Side-chain chemistry of a minibinder against a probable molybdenum cofactor guanylyltransferase

A protein surface that mixes charged and nonpolar groups poses a difficult chemical problem. Nonpolar groups benefit from being covered, whereas charged groups give up their water at a cost that new interactions must repay. The site considered here, formed largely by loops of a probable molybdenum cofactor guanylyltransferase from Heyndrickxia, is such a surface.

The target has the sequence: MDTIILAGGKSSRMGQNKALLPLGNERVIDRLINEFSPITRRMFLVSNHPSEYQSININILTDEPEFKGQGPLAGMEIGLKNATSQECLIIACDMPFASKQVGKWLIDELTNGNFDAVIPVSEGRIHPLFGAYHKKIQPIIRTCLLDQKRRMTDLIDQLNVKLVEQNDAPEYLQNIWGTCFWNMNTMDDYQKALKHLGGHNDF

The starting design is a helical minibinder of 78 residues: MKKFTLEEFNEVITKVSKKLRKEKGKEYKLAFAFANEDDVEEFLEEVAEDEGTDLFTEESLEEYLENYADKAIKRRNQ

Predicted starting complex, target first:
């Protein structure tokens, strides 16, 4: 399986690049790379600011010039285009506690089923940017972008998607389900993330 | 009627998604596939534009979201 990390974003409630924030002994991006590397054949980071990531040792991609600024679909398109595995894990940087065990299970569900994507649900929310996607959907994404359709809904409406919830997961994943999909969007969230690492969980 | 915060709007989306999934099936949950909070914020702005106001009750937002999901599912079946 390949892993595609989306480190882009036009807006940030934090006023700075979330991927580069320190979280313990490492940056958020370093944490994600280290977490998913053991289950990944090839790893890609998608960013339109590649100079910010010169210190990392993974492949860095930028959006196609014609799709720059068109949100997460642009990043998914170039990531899947360059992927060498049929099954790909796509991860945004706003889930600093994303789990490789959950990611591996999502990929297994994709591999063992006849789906275009396996997308998790946590607390009634769909998390399309921590999901398993088949590489074959890349032309569908490209068509969406050419038609100026930028919403994840525009893509997902065309896919055969398996939704998976906490209770669908193996018992050993159920305890970490909520933490895995917890989103860091504000500086208050960042303080909560720091407390979580210290053993003080305020989620 | 009030102006909903992003967090409050997300809570209404979540409530409606659970209701529709239970009553009409899993595919209705896909009607609200948001990549991030910026997408949700843009959607709330779209709702306000469609309704001509940024002031709502929880009921008026729930009704809008149910109709939105029905339209999304109809597009998917074409």
């Amino acid at each position: 399986m390949d892993t595609i990390i989306l480190a882009g974003g036009k807006s940030s409630r934090m006023g700075q690049n979330k991927a580069l924030l320190p979280l313990g002994n490492e940056r958020v991006i370093d944490r994600l790379i280290n977490e998913f590397s053991p289950i990944t054949r090839r790893m890609f980071l998608v960013s339109n600011h590649p100079s910010e990531y010169q210190s990392i040792n993974i492949n860095i991609l930028t959006d196609e010039p014609e799709f720059k600024g068109q949100g997460p679909l642009a990043g998914m398109e170039i990531g899947l285009k360059n992927a060498t595995s049929q099954e790909c894990l796509i991860i945004a940087c706003d889930m600093p506690f994303a789990s490789k065990q959950v990611g591996k299970w999502l990929i297994d569900e994709l591999t063992n089923g006849n789906f275009d994507a396996v997308i998790p649900v946590s607390e009634g929310r769909i998390h399309p940017l921590f999901g398993a996607y088949h590489k074959k959907i890349q032309p569908i994404i490209r068509t969406c972008l050419l038609d100026q359709k930028r919403r994840m809904t525009d893509l997902i409406d065309q896919l055969n998607v398996k939704l998976v919830e906490q209770n669908d997961a193996p018992e050993y994943l159920q305890n970490i389900w909520g933490t895995c999909f917890w989103n860091m969007n504000t500086m208050d969230d960042y303080q909560k993330a720091l407390k979580h690492l210290g053993g003080h969980n305020d989620f | 009627m009030k102006k909903f915060t992003l967090e409050e709007f997300n809570e209404v989306i979540t409530k409606v998604s659970k209701k529709l999934r239970k009553e009409k099936g899993k595919e209705y949950k896909l009607a609200f596939a948001f990549a991030n909070e910026d997408d949700v914020e843009e959607f709330l702005e779209e709702v306000a534009e469609d309704e001509g106001t940024d002031l709502f009750t929880e009921e008026s937002l729930e009704e809008y979201l149910e109709n939105y999901a029905d339209k999304a599912i109809k597009r998917r079946n074409q």

Nothing here is measured experimentally; all structures and effects on binding are computational predictions. Each design makes one substitution in the template, meaning the best binder so far, and is ranked against it. Substitutions always refer to the binder.

For binding to the target, E37M is predicted to be highly beneficial. Glu37, in the binder's third helix, rests against target Asn185, whereas methionine lies against target Arg13. Binder Lys26 and Lys29 also gain contacts, while binder Arg76 loses its packing against target Asp157. A flexible nonpolar chain may cover the arginine's hydrocarbon stem without the cost of desolvating a carboxylate. This design becomes the template.

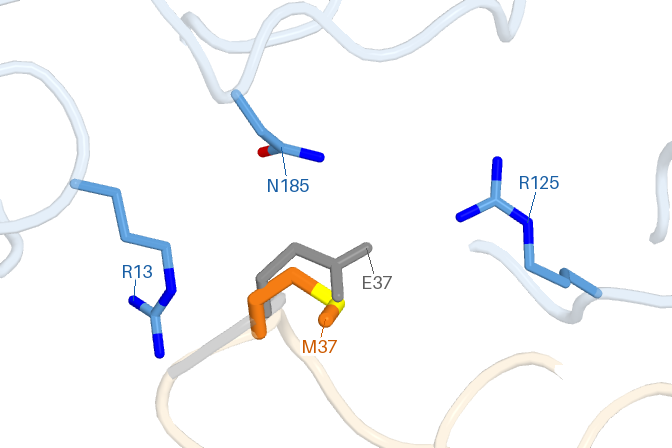
E37M is shown with the old side chain in gray, the new one in orange, and target Arg13, Arg125 and Asn185 in blue. These views use one predicted model apiece and draw its polar contacts as dashes; the discussion ignores those that don't recur across predictions.

Binding is next evaluated for E46A, which is predicted to hurt it severely. Glu46, in the binder's third helix, forms a salt bridge with target Arg151. Alanine has neither the charge nor the reach to do so, and the variant cannot be placed reliably on the target, suggesting that this ion pair is an anchor.

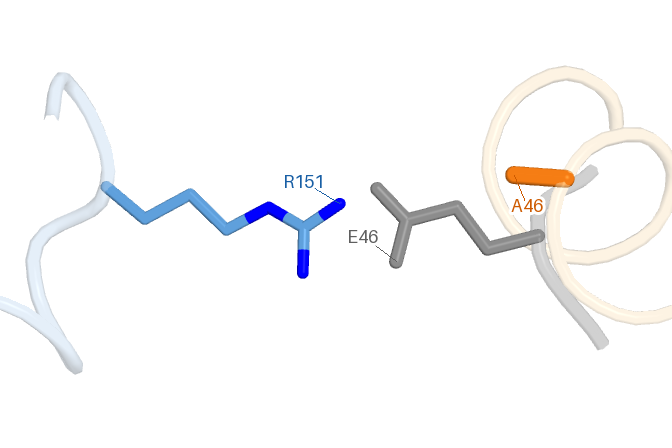
E46A, overlaid on the template's pose, is shown with target Arg151.

Introduced into this binder, N36Q is a major setback for predicted binding. Asn36, in the loop before the binder's third helix, only grazes target Pro72, yet glutamine leaves the binding mode uncertain. So slight a contact does not explain the result, although the extra methylene may fit the loop poorly.

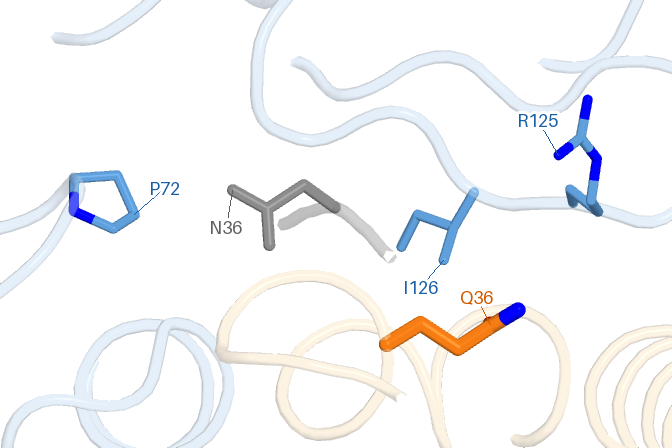
N36Q, overlaid on the template's pose, is shown with target Pro72, Arg125 and Ile126.

For modelled binding, R21S is very harmful. Arg21, in the binder's first helix, pairs with target Glu165, whereas serine makes no lasting contact. Binder Lys26, Lys29 and Ala33 lose contacts as well, so the long, positive side chain may help to seat the neighboring part of the interface. The template keeps its arginine.

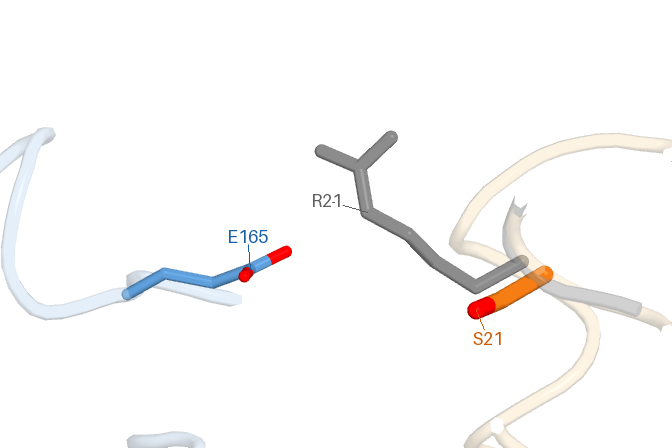
R21S is shown with target Glu165.

The next design carries E41W, which is expected to hurt binding greatly. Glu41, in the binder's third helix, forms a salt bridge with target Arg13, and with tryptophan no dependable arrangement of the complex emerges. An indole can stack against arginine, but here it appears to be a poor replacement for a negative charge.

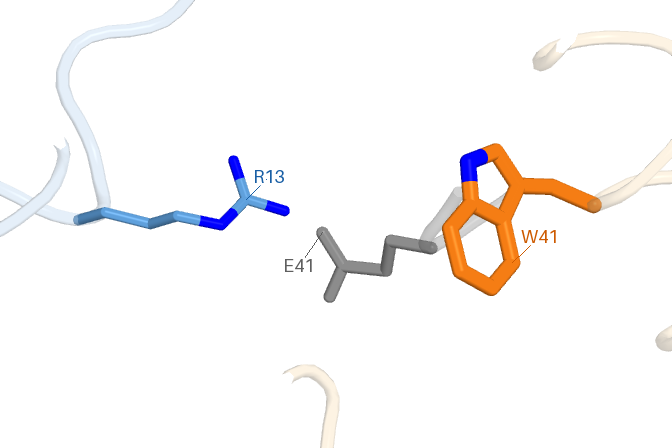
E41W, overlaid on the template's pose, is shown with target Arg13.

Placed in the binder's first helix, T14D is a large setback for computed binding. Threonine lightly brushes target Glu123, Gly124 and Arg125, while aspartate forms a salt bridge with that arginine. Binder Asn10, Ser17 and Lys29 gain polar contacts too, but binder Lys18 loses its packing against target Gly124, and binder Lys26 its contacts with target Glu165 and Asp168. These losses, perhaps with the cost of desolvating aspartate, seem to outweigh the new ion pair.

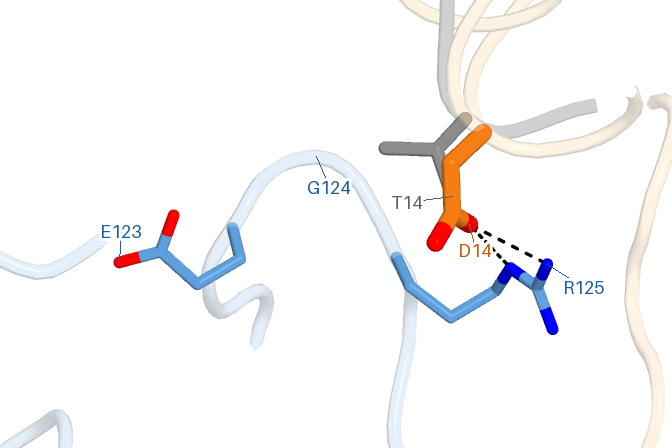
T14D is shown with target Glu123, Gly124 and Arg125.

For binding to the target, D39E is predicted to be beneficial. Asp39, in the binder's third helix, scarcely reaches target Met152. Glutamate hydrogen-bonds to that residue's backbone and lies against target Arg151, probably because an extra methylene carries the same charge farther. Binder Leu6 also gains contact with target Arg13, and binder Asn10 forms hydrogen bonds with target Arg125. D39E joins E37M in the template.

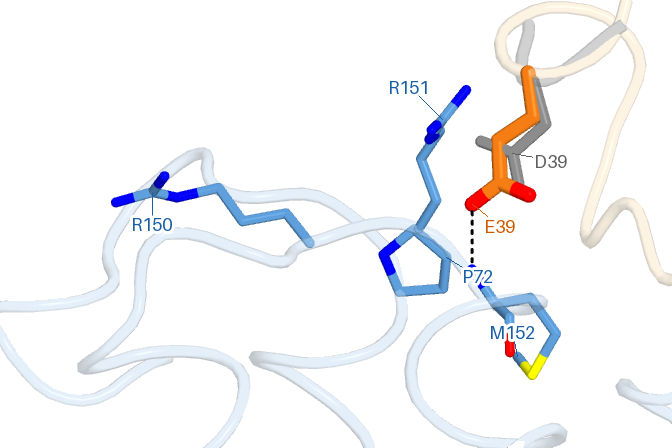
D39E is shown with target Pro72, Arg150, Arg151 and Met152.

Binding is then computed for A33G, which neither helps nor hurts appreciably. Ala33, in the loop after the binder's second helix, sits against target Ile126 and Ile156, a surface that glycine only skims. New packing by binder Leu30, Phe34 and Glu39 may compensate for the missing methyl group. The template retains alanine.

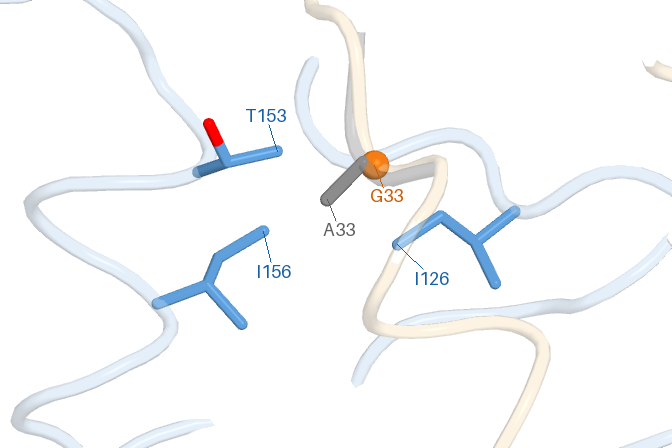
A33G is shown with target Ile126, Thr153 and Ile156.

Introduced at the same position, A33K is a severe setback for predicted binding. Alanine fits against the two target isoleucines, but the lysine variant has no well-defined placement. Since glycine is tolerated, the likely difficulty is the addition of bulk and charge in a confined, nonpolar space.

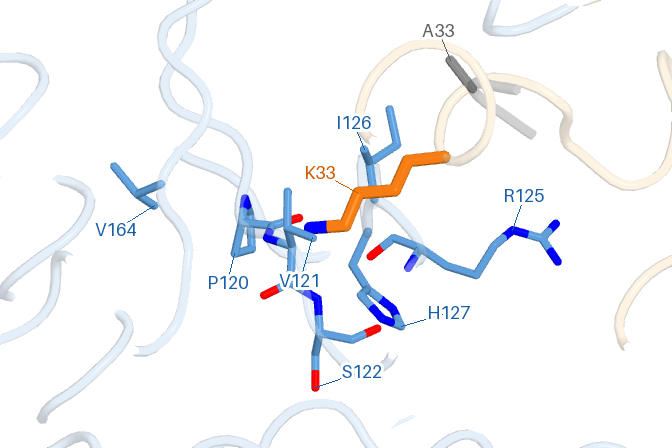
A33K, overlaid on the template's pose, is shown with target residues including Val121, Arg125, Ile126 and His127.

For computed binding, E39G is very harmful. Glycine makes no persistent target contact, giving up both the packing against target Arg151 and the hydrogen bond to the backbone of target Met152. It may also destabilize the binder's third helix. Together with the aspartate variant, this suggests that the position rewards reach, and glutamate stays.

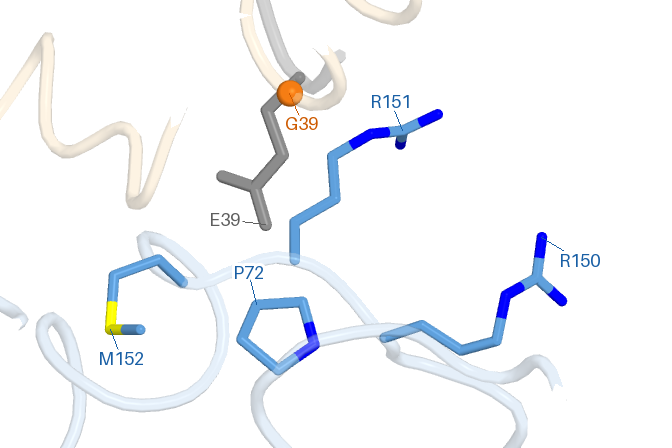
E39G is shown with target Pro72, Arg150, Arg151 and Met152.

Binding is evaluated for M37D, which is predicted to hurt it greatly. Methionine lies against target Arg13, which aspartate hardly contacts, and binder Leu6, Asn10 and Ile13 each lose an interaction. An acid near an arginine might seem attractive, but both acids examined at this position fare much worse than methionine, implying that nonpolar coverage matters more here than opposite charge.

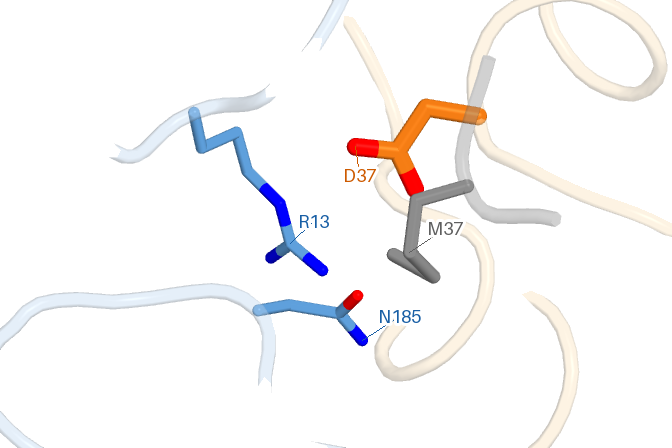
M37D is shown with target Arg13 and Asn185.

Introduced into the binder's second helix, K29L is an improvement for predicted binding. Lysine rests against target Val121 and Gly124 and hydrogen-bonds to the glycine's backbone. Leucine gives up that bond but keeps the packing and extends it to target Leu163, while binder Lys18 gains a salt bridge with target Glu123. An uncharged side chain plausibly suits this largely nonpolar patch better. K29L is carried forward with E37M and D39E.

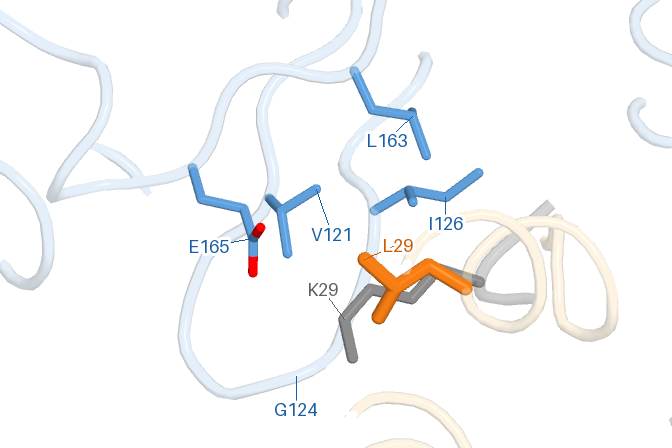
K29L is shown with target Val121, Gly124, Ile126, Leu163 and Glu165.

For binding to the target, E41R is expected to be very harmful. It replaces the glutamate paired with target Arg13 by a like charge, and the model yields no trustworthy complex. Repulsion may contribute, but because neutral tryptophan also fares badly, loss of the salt bridge is the simpler shared explanation.

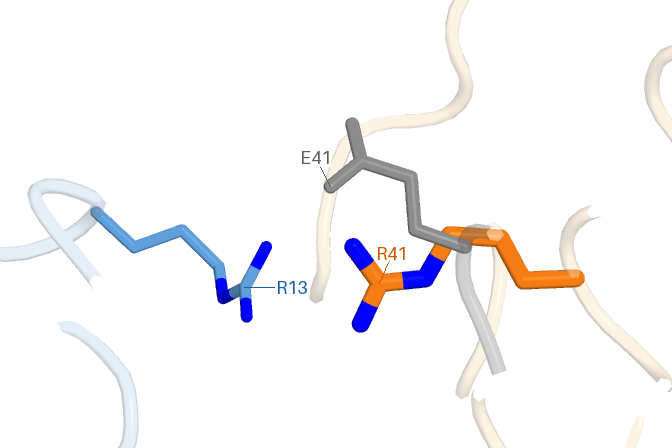
E41R, overlaid on the template's pose, is shown with target Arg13.

The next design carries K18L, which leaves modelled binding about the same. Lys18, in the binder's first helix, lies against target Glu123 and Gly124 and forms an ion pair with the glutamate. Leucine keeps only the glycine contact, so that salt bridge apparently contributes little on balance. Lysine is retained.

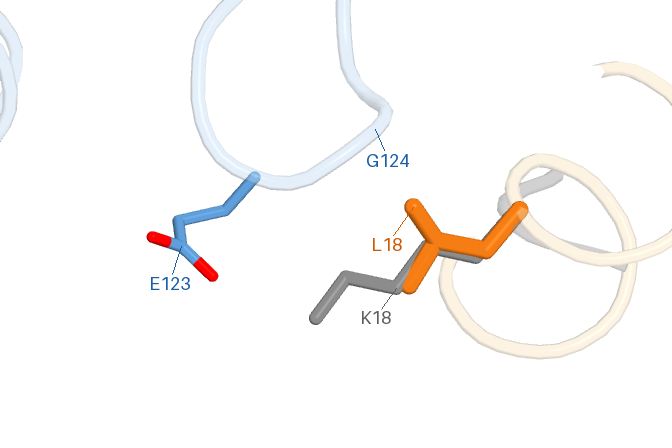
K18L is shown with target Glu123 and Gly124.

Introduced into this binder, L29E is a setback for predicted binding. Leucine covers target Val121, Gly124 and Leu163, whereas glutamate keeps only the valine contact. Binder Lys18 loses its salt bridge, and binder Lys26 its packing against target Glu165. A carboxylate is probably ill suited to a nonpolar patch with an acidic neighbor.

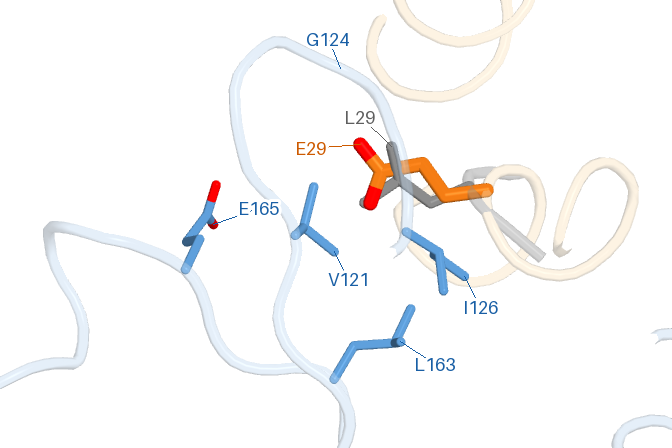
L29E is shown with target Val121, Gly124, Ile126, Leu163 and Glu165.

For computed binding, L29H is essentially inconsequential. Histidine stays against target Val121 and Gly124, although both it and binder Lys26 lose contact with target Leu163, and the salt bridge from binder Lys18 disappears. Because histidine is usually uncharged, avoiding charge here may matter more than leucine's exact contacts. The template keeps leucine.

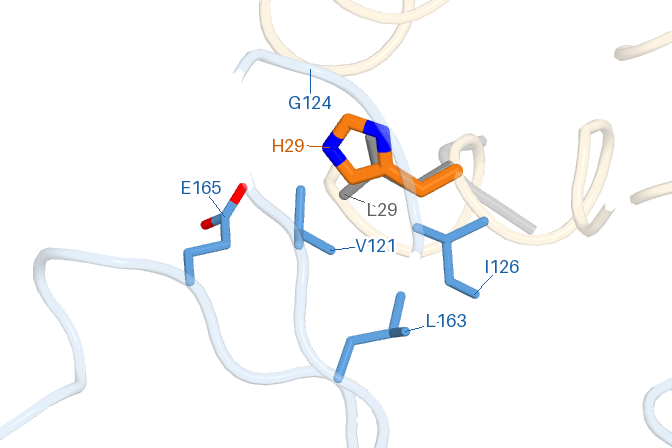
L29H is shown with target Val121, Gly124, Ile126, Leu163 and Glu165.

Binding is modelled for S17A, which neither helps nor hurts noticeably. Ser17, in the binder's first helix, hydrogen-bonds to the backbone of target Gly124, while alanine makes only glancing contact with that loop. Binder Lys18 and Lys26 lose contacts, and binder Ala33 gains one with target Ile156. The hydrogen bond may do little more than replace one to water. Serine stays.

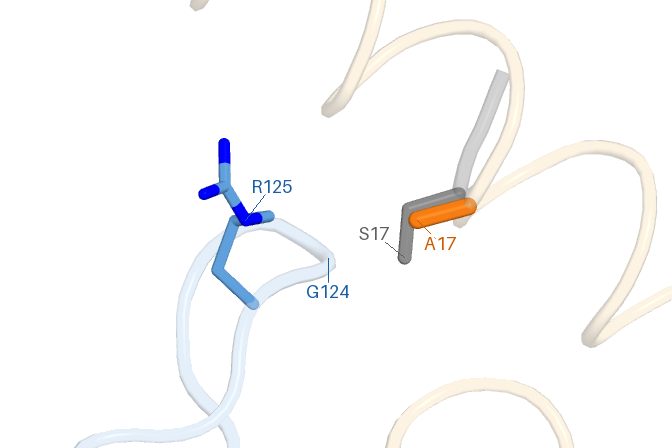
S17A is shown with target Gly124 and Arg125.

Placed in the binder's third helix, D38N is a neutral change for predicted binding. The aspartate's salt bridge with target Arg13 becomes a hydrogen bond made by the similarly shaped amide. A polar contact seems sufficient, perhaps because binder Glu41 still offers the arginine a negative charge. The template is unchanged.

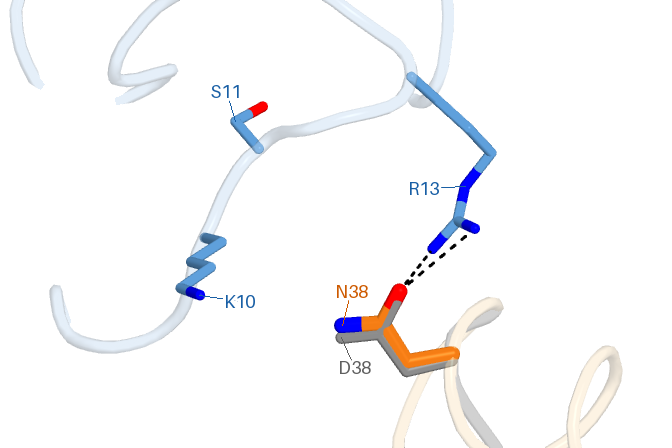
D38N is shown with target Lys10, Ser11 and Arg13.

The best design of the series combines K29L, E37M and D39E. It ranks far above the starting design in predicted binding, and its interface is modelled with confidence.

Its sequence is: MKKFTLEEFNEVITKVSKKLRKEKGKEYLLAFAFANMDEVEEFLEEVAEDEGTDLFTEESLEEYLENYADKAIKRRNQ

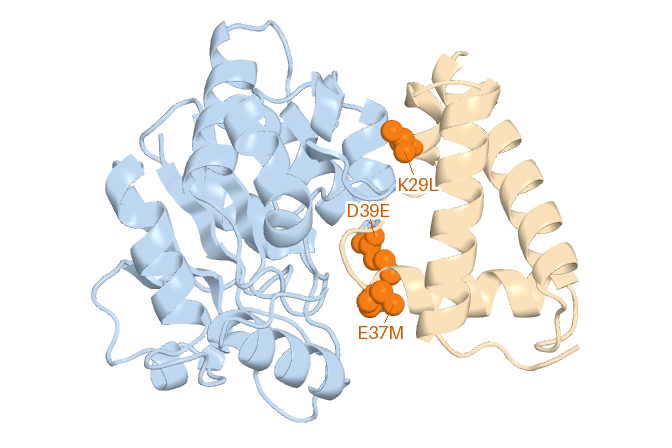
The whole final complex is shown with the target in pale blue, the binder in pale orange, and the side chains that differ from the start as orange spheres.

The predictions favor a binder that meets particular target charges with their opposites: binder Glu41 for target Arg13, binder Glu46 for target Arg151, and binder Arg21 for target Glu165. At binder position 39 they favor glutamate, which is long enough to lie against target Arg151 and reach the backbone of target Met152. Other positions do better uncharged, with methionine at binder position 37 against target Arg13, and leucine or histidine at binder position 29 against target Val121 and Gly124. In the binder's loop, the preference is for alanine or glycine at position 33 and for asparagine over glutamine at position 36.

Binder positions 17, 18 and 38 appear more permissive, each tolerating the loss of a hydrogen bond or a charge. The changes to avoid, according to the predictions, are removing the anchoring charges, shortening the side chain at binder position 39, crowding the loop, and placing an acid at binder position 14, 29 or 37. A salt bridge at this site is therefore best judged by its position and by the packing gained or lost with it.